Biochemist: The target is a response regulator transcription factor from Actinomycetes, possibly just one domain of it: MYGDQGDRNQAIHRLKEALAGYRQAGADRDQARVRRRLRRLGIRDRHWTAVPGKPVSGWNSLTHTEQAIAELVAQGLNNKQVAGRMYLSPHTVAHHLRQAFRKLSIASRVELTRIVIERT

The starting antibody Fv, numbered sequentially along each chain, is: VH: EVQLQQSGVELVRAGSSVKMSCKASGYTSLYFLINWVKQRPGQGLEWIGYNYIADGDTAYNEKFKGKTTLTVDKSSSTAYMQLRSLTSEDSAVYFCARLDDETDNNYFDYWGQGTTLTVSS VL: DIQMTQIPSSLSASLGDRVSISCRASQDIYGVLNWYQQKPDGTIKLLIYFASKLQSGVPSRFSGSGSGTDYSLTISNLEQEDIATYFCQQALRRPLTFGGGTKLEIK

The predicted pose of the binder on its target:
């Protein structure tokens, strides 16, 4: 899993950097906030805390195909990789993502990933 | 290199409609979004929505849904924005900006020069 | 909507200076933040995406940093061509929203 998985990895990297900085500064509330975000991105931690799920309230408005694509995106797959897994074209994958983004009122794969992780 | 060419200055009466264009060239594929952005004089930027060039799909900022209609001519790679029921609050510079849909990024990498709209009473 | 606040609204500096512009989001945007430059003639170009990634063709004296709700754009060794208005933009969630802009002038 290479290439476009880098955007998800960047988000994780930034959250880990923030956690390290807050830990060194002794900012306990900020640490807890960052740990929750890392957990939402798939980084397991024993300090689980629920994030209010306004975007996830719209999850059921997604088609089964949109939900399946969202789950693969949350694993870090790019459009080509998702397309290969689902026997679709990359452009069809992009179409479904645009529909999912519209239905969830989001604009990024980072937010989509958080929504998926929150529901699992 | 990708270029976005916007239609020229518009001076129109309040209550009327206007349709402005954004023509893309220099691209290697049709898989990109044209986003529309409003800038009132001395003010910041507001996102209006987008056209998807390949199939004409659209999305709108809810603030602009009743004001705008976004359309595409795929054969000429031209996106259009129509503004209706014009008021002085619609006087602004309107930009188009590209988002490449073949990447997993969500930024505007190329911008048009803007179309200045002045709405007179 | 995610509100983006830029500070300062205007800035005067000398050639060769190092300047920083602050951008704060009303909620966490997880680094999904872009910086744009608008030249005095009105033209706009992308400088930075994902908070810190430099767009191709942008001079390395531009850099971005930040996380959570707090982000910044830094210009080192300020040059005459850097006279512009700078905007941050969150791209995490719809509607996409921009900061109010920071107008940079050379003394």
């Amino acid at each position: 899993m290479y290439g476009d998985q880098g955007d998800r990895n960047q988000a994780i990297h930034r959250l880990k950097e923030a956690l390290a900085g807050y830990r060194q500064a002794g900012a306990d509330r900020d640490q807890a906030r960052v740990r929750r975000r890392l957990r939402r991105l798939g980084i397991r931690d024993r300090h689980w805390t629920a994030v209010p799920g306004k975007p996830v309230s719209g999850w059921n408005s997604l088609t089964h195909t949109e939900q399946a694509i969202a789950e693969l995106v949350a694993q870090g797959l790019n459009n080509k990789q998702v397309a290969g897994r689902m026997y679709l074209s990359p452009h069809t994958v992009a179409h479904h993502l645009r529909q999912a983004f519209r239905k969830l009122s989001i604009a990024s794969r980072v937010e989509l990933t958080r929504i998926v992780i929150e529901r699992t | 290199e990708v270029q976005l060419q916007q239609s020229g200055v518009e001076l129109v009466r309040a209550g009327s409609s206007v349709k402005m264009s954004c023509k893309a060239s220099g691209y290697t594929s049709l898989y990109f979004l044209i986003n529309w952005v409003k800038q009132r004089p001395g003010q910041g930027l507001e996102w209006i929505g987008y056209n998807y060039i390949a199939d004409g799909d659209t999305a709108y900022n809810e603030k602009f849904k009743g004001k705008t209609t976004l359309t595409v001519d795929k054969s000429s790679s031209t996106a259009y924005m129509q503004l209706r029921s014009l008021t002085s609050e619609d006087s602004a510079v309107y930009f188009c900006a590209r988002l490449d849909d073949e990447t997993d990024n969500n930024y505007f990498d190329y911008w048009g020069q803007g179309t200045t709209l002045t709405v007179s009473s | 909507d995610i509100q983006m606040t830029q500070i300062p609204s205007s800035l005067s500096a000398s050639l060769g200076d190092r300047v920083s512009i602050s951008c704060r989001a009303s909620q966490d945007i997880y680094g999904v933040l872009n910086w744009y430059q608008q030249k005095p003639d009105g033209t706009i170009k992308l400088l930075i995406y994902f908070a810190s990634k430099l767009q191709s063709g942008v001079p390395s004296r531009f850099s971005g940093s930040g996380s959570g709700t707090d982000y910044s754009l830094t210009i080192s060794n300020l040059e005459q061509e850097d006279i512009a208005t700078y905007f941050c933009q969150q791209a995490l969630r719809r509607p996409l929203t921009f900061g109010g802009g920071t107008k940079l002038e050379i003394k």

Structural biologist: All structures and binding changes here are computed predictions, not laboratory measurements.

Biochemist: What does H:D101E do, in the heavy chain's CDR-H3?

Structural biologist: It is predicted to bind better and becomes the running best. Aspartate forms a salt bridge with target R98; glutamate keeps it and also packs against target A94. The extra methylene probably lets it lie along that helix while still reaching the arginine.

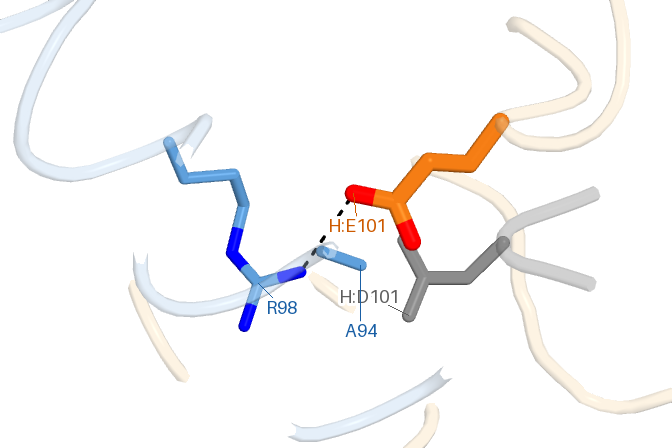
H:D101E beside A94 and R98, with the old side chain gray, the new one orange and target residues blue. Here and below, any dashes link polar atoms that lie close in one sampled model; some don't hold up in repeat predictions, and the text doesn't count them.

Biochemist: And L:A51R, in the light chain's CDR-L2?

Structural biologist: The modelled interface improves, so this mutation is carried forward too. Neither alanine nor arginine touches the target consistently, which leaves the gain unexplained.

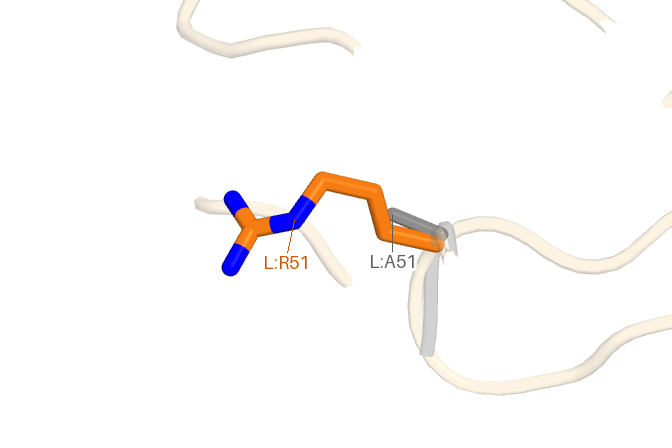
L:A51R, with the old binder laid onto the new pose and no target residue close enough to draw.

Biochemist: How does L:Y30T fare in CDR-L1?

Structural biologist: Computed binding goes down sharply. Tyrosine packs against target R114 and hydrogen-bonds to it, whereas threonine keeps only the packing. The arginine likely benefits from a broad ring with a hydroxyl at its far end.

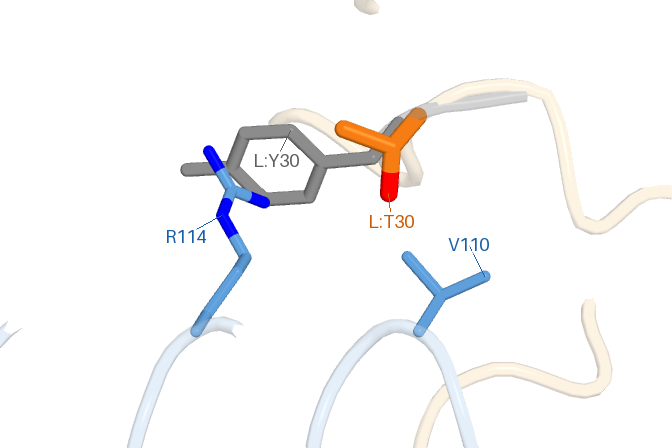
L:Y30T beside target V110 and R114.

Biochemist: What about the same swap in CDR-H1, H:Y31T?

Structural biologist: That mutant is predicted to bind worse. Tyrosine rests against the target's histidine H91, which threonine only grazes, presumably because it is too short. Elsewhere, L:R94 stops packing on target I106.

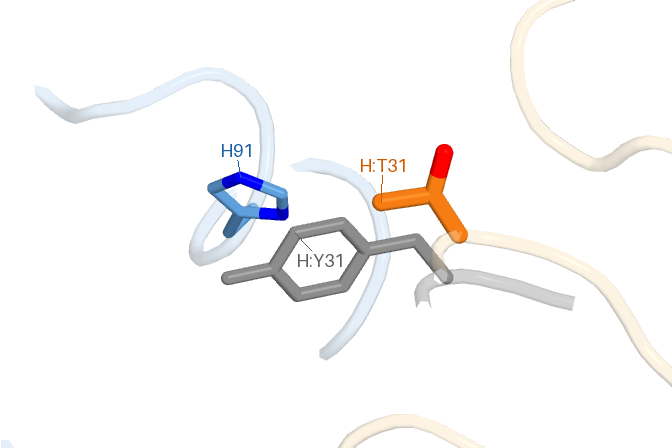
H:Y31T beside target H91.

Biochemist: What happens with H:D57R in CDR-H2?

Structural biologist: It is computed to be highly unfavorable. Aspartate makes a salt bridge with target R98 and a hydrogen bond to Q99. The mutant has no reliable placement, so its contacts are unknown, but repulsion between arginines is a plausible cause.

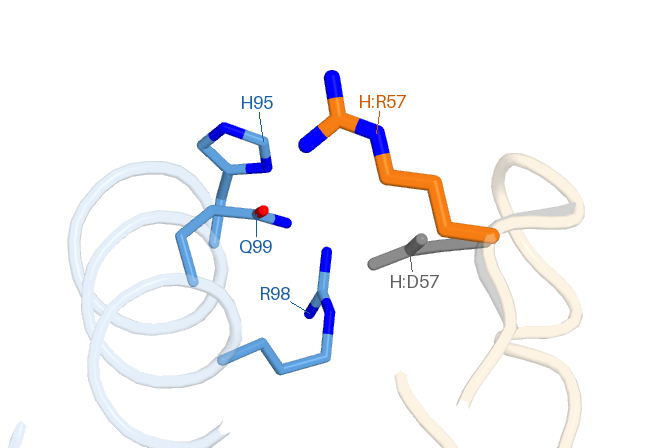
H:D57R laid onto the earlier design's pose, with target H95, R98 and Q99.

Biochemist: And L:R94M, in CDR-L3?

Structural biologist: This is predicted to boost binding, and it joins the running best. Methionine keeps the backbone hydrogen bond and packing with target S105, but gives up arginine's packing on I106 and hydrogen bond to its backbone. The contacts alone don't explain the gain. Perhaps it helps to shed a positive charge near target R98 and R102 while keeping a long side chain.

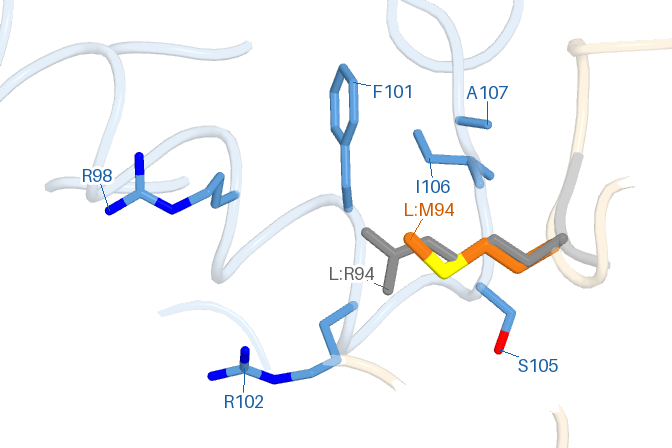
L:R94M among target R98, F101, R102, S105, I106 and A107.

Biochemist: What if that position changes again, with L:M94N?

Structural biologist: The modelled interface deteriorates badly, so methionine stays. Asparagine retains the backbone bond to target S105 and hydrogen-bonds to the I106 backbone, while L:L92 gains a backbone hydrogen bond to target S108. However, the packing on S105 disappears. Being neutral seems insufficient; length and nonpolar surface probably matter too.

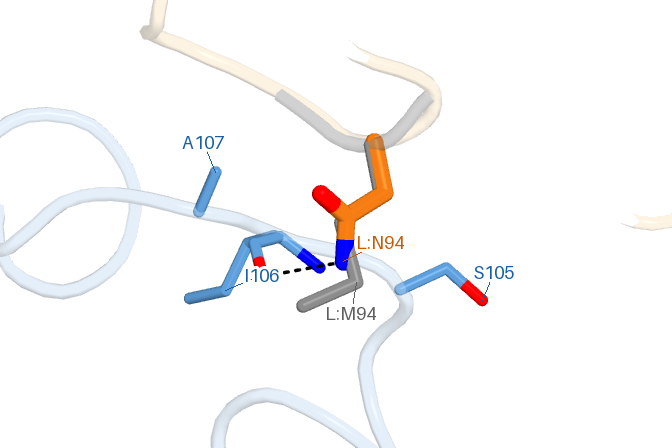
L:M94N beside target S105, I106 and A107, with the old binder laid onto the new pose.

Biochemist: How about H:E102D in CDR-H3 together with L:L92Y in CDR-L3?

Structural biologist: The pair is predicted to bind far worse. Shortening H:E102 removes a marginal contact with target H91. Tyrosine preserves leucine's backbone bonds to target A107 and S108 and its packing on V110 and E111, adding hydrogen bonds to S108 and R114. H:Y50 gains packing on target R98, but L:M94 loses its hold on S105. The bulkier ring may disturb CDR-L3, though this mutant cannot separate the two mutations.

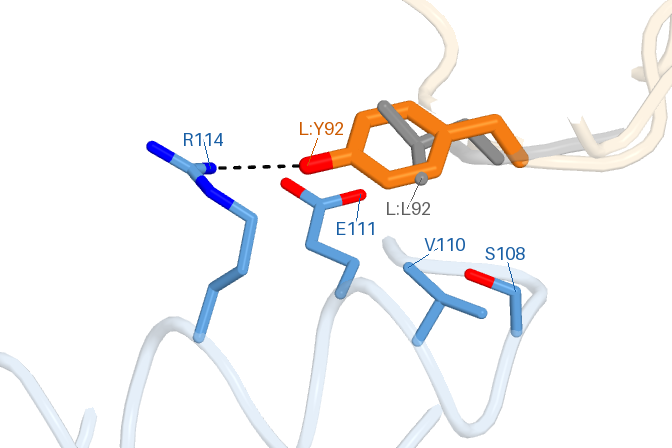
L:L92Y beside target S108, V110, E111 and R114.

Biochemist: Does L:L96V, further along CDR-L3, make a difference?

Structural biologist: Computed binding is essentially unchanged, and the running best keeps leucine. Both side chains just brush target A107, so trimming this one probably costs little.

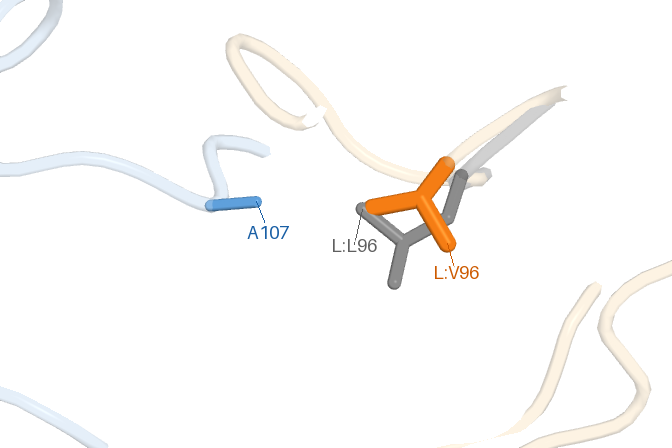
L:L96V beside target A107, with the old binder laid onto the new pose.

Biochemist: What comes of H:L30N in CDR-H1 with H:F108W in CDR-H3?

Structural biologist: Together they are computed to be favorable, and both are kept. Neither position has a stable target contact before or after. However, H:L33 now packs on target R98, and H:E101 hydrogen-bonds to H91. The loops may be settling differently, but neither mutation can be credited alone.

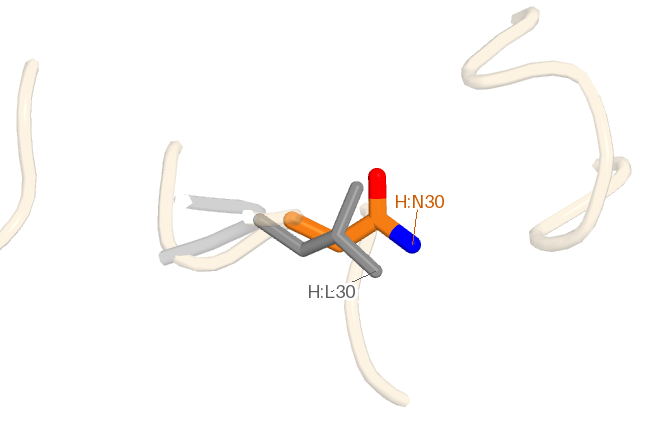
H:L30N, with the old binder laid onto the new pose and no target residue near enough to show.

Biochemist: And H:N106H in CDR-H3 combined with L:F50L in CDR-L2?

Structural biologist: They are predicted to diminish binding. Histidine keeps asparagine's hydrogen bond to the target A107 backbone and adds packing on S108 and R109, while leucine loses phenylalanine's faint contact with V110. H:D57 gains a salt bridge with target R98, but the H:L33 packing on R98, the H:E101 bond to H91 and the L:L92 backbone bond to S108 all go. Those losses may outweigh the gains, whichever mutation causes them.

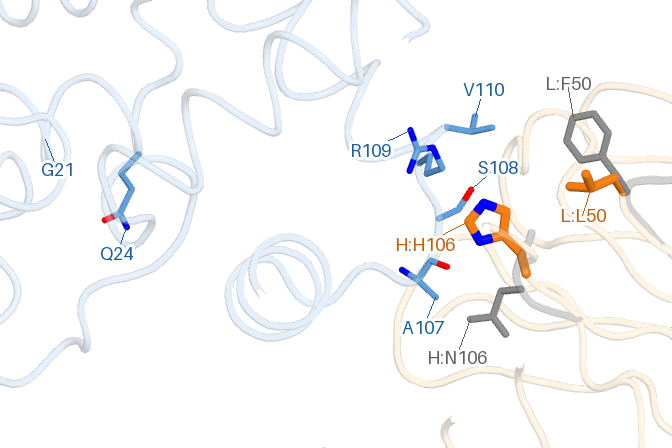
H:N106H and L:F50L with target G21, Q24, A107, S108, R109 and V110.

Biochemist: What does H:E101R do?

Structural biologist: Computed binding falls steeply. Glutamate engages target H91, A94 and R98, whereas arginine merely skims N79 and F101. Among other shifts, H:L33 comes off target R98 and H:T58 loses its backbone hydrogen bond to R102. Given that aspartate and glutamate both pair with R98, this position appears to need a negative charge.

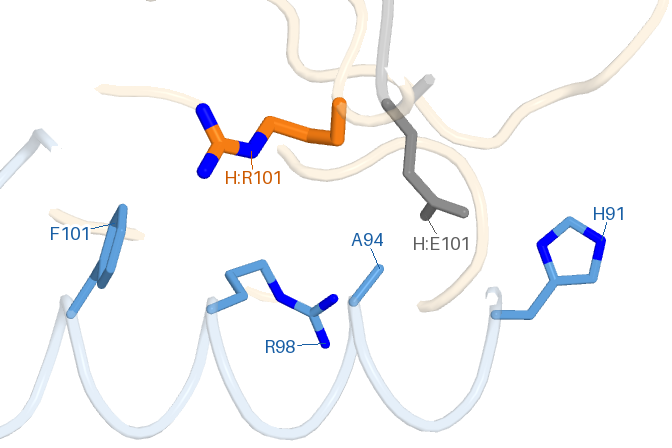
H:E101R beside target H91, A94, R98 and F101.

Biochemist: What about L:L92Y on its own?

Structural biologist: It is predicted to bind much worse, so tyrosine is unfavorable here even without H:E102D. It retains leucine's contacts and adds a backbone hydrogen bond to target S108. Farther away, H:D57 pairs with target R98 and H:E102 packs on H91, but H:L33 and H:E101 lose their respective contacts with R98 and H91. Local contacts don't explain the drop; the ring may nudge the whole binder.

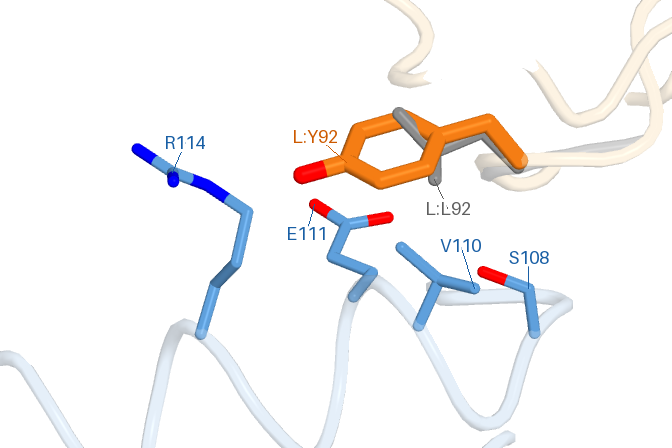
L:L92Y with target S108, V110, E111 and R114.

Biochemist: And L:Y30D?

Structural biologist: The modelled interface deteriorates greatly. Aspartate still packs on target V110 and R114, and replaces tyrosine's hydrogen bond to R114 with a salt bridge. The same H:L33 and H:E101 contacts vanish, while H:D57 again pairs with target R98. Taken with threonine, this suggests that the ring's size and reach matter more than a complementary charge.

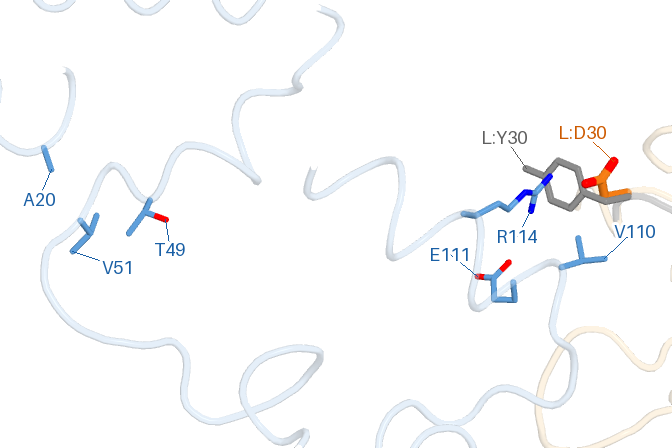
L:Y30D among target A20, T49, V51, V110, E111 and R114.

Biochemist: How does H:L33D in CDR-H1 fare with L:R93M in CDR-L3?

Structural biologist: This mutant is computed to be strongly unfavorable, and the binder shifts on the target. Aspartate hardly reaches target R98, where leucine packs. Methionine still lies against target E111, but lacks arginine's salt bridge to it and packing on I106. Either mutation, or both, could be responsible.

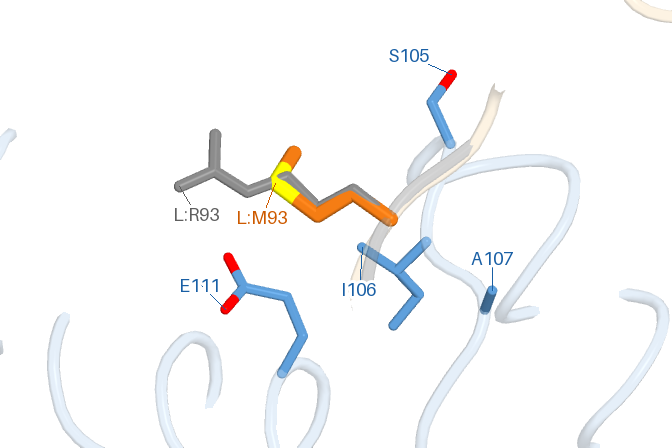
L:R93M beside target S105, I106, A107 and E111, with the old binder laid onto the new pose.

Biochemist: Which design is best overall?

Structural biologist: The one carrying H:L30N, H:D101E, H:F108W, L:A51R and L:R94M. It is predicted to bind far better than the start, with a confidently modelled interface: VH: EVQLQQSGVELVRAGSSVKMSCKASGYTSNYFLINWVKQRPGQGLEWIGYNYIADGDTAYNEKFKGKTTLTVDKSSSTAYMQLRSLTSEDSAVYFCARLDEETDNNYWDYWGQGTTLTVSS VL: DIQMTQIPSSLSASLGDRVSISCRASQDIYGVLNWYQQKPDGTIKLLIYFRSKLQSGVPSRFSGSGSGTDYSLTISNLEQEDIATYFCQQALRMPLTFGGGTKLEIK

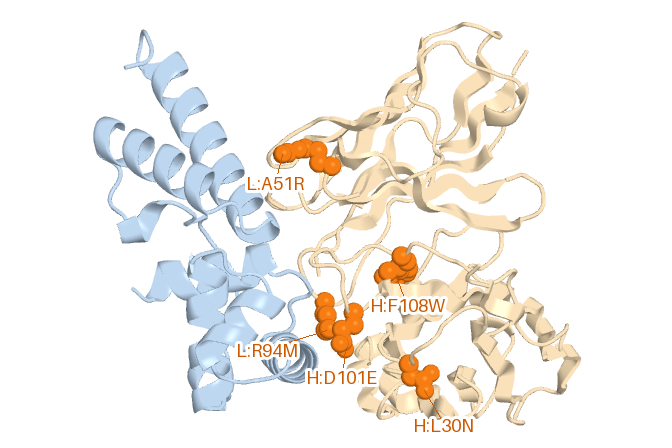
The final complex, with the target pale blue, the binder pale orange and side chains that differ from the start as orange spheres.

Biochemist: So what does this target want from a binder?

Structural biologist: Along the target helix from H91 to R102, the predictions favor acids supported by packing. Glutamate at H:101 reaches H91, A94 and R98, while aspartate at H:57 engages Q99 and, in the final model, R102. H:Y31 rests on H91, and H:L33 and H:Y52 pack against R98.

From target S105 to R114, they favor backbone hydrogen bonds from CDR-L3 and well-fitted side chains: methionine at L:94 against S105, leucine at L:92 against V110 and E111, and tyrosine at L:30 against R114. L:R93 pairs with E111, although its contribution is never isolated.

The predictions argue against arginine at H:57 or H:101, small replacements for H:Y31 or L:Y30, tyrosine at L:92 and asparagine at L:94. An added hydrogen bond or salt bridge does not guarantee better computed binding, especially when contacts elsewhere give way.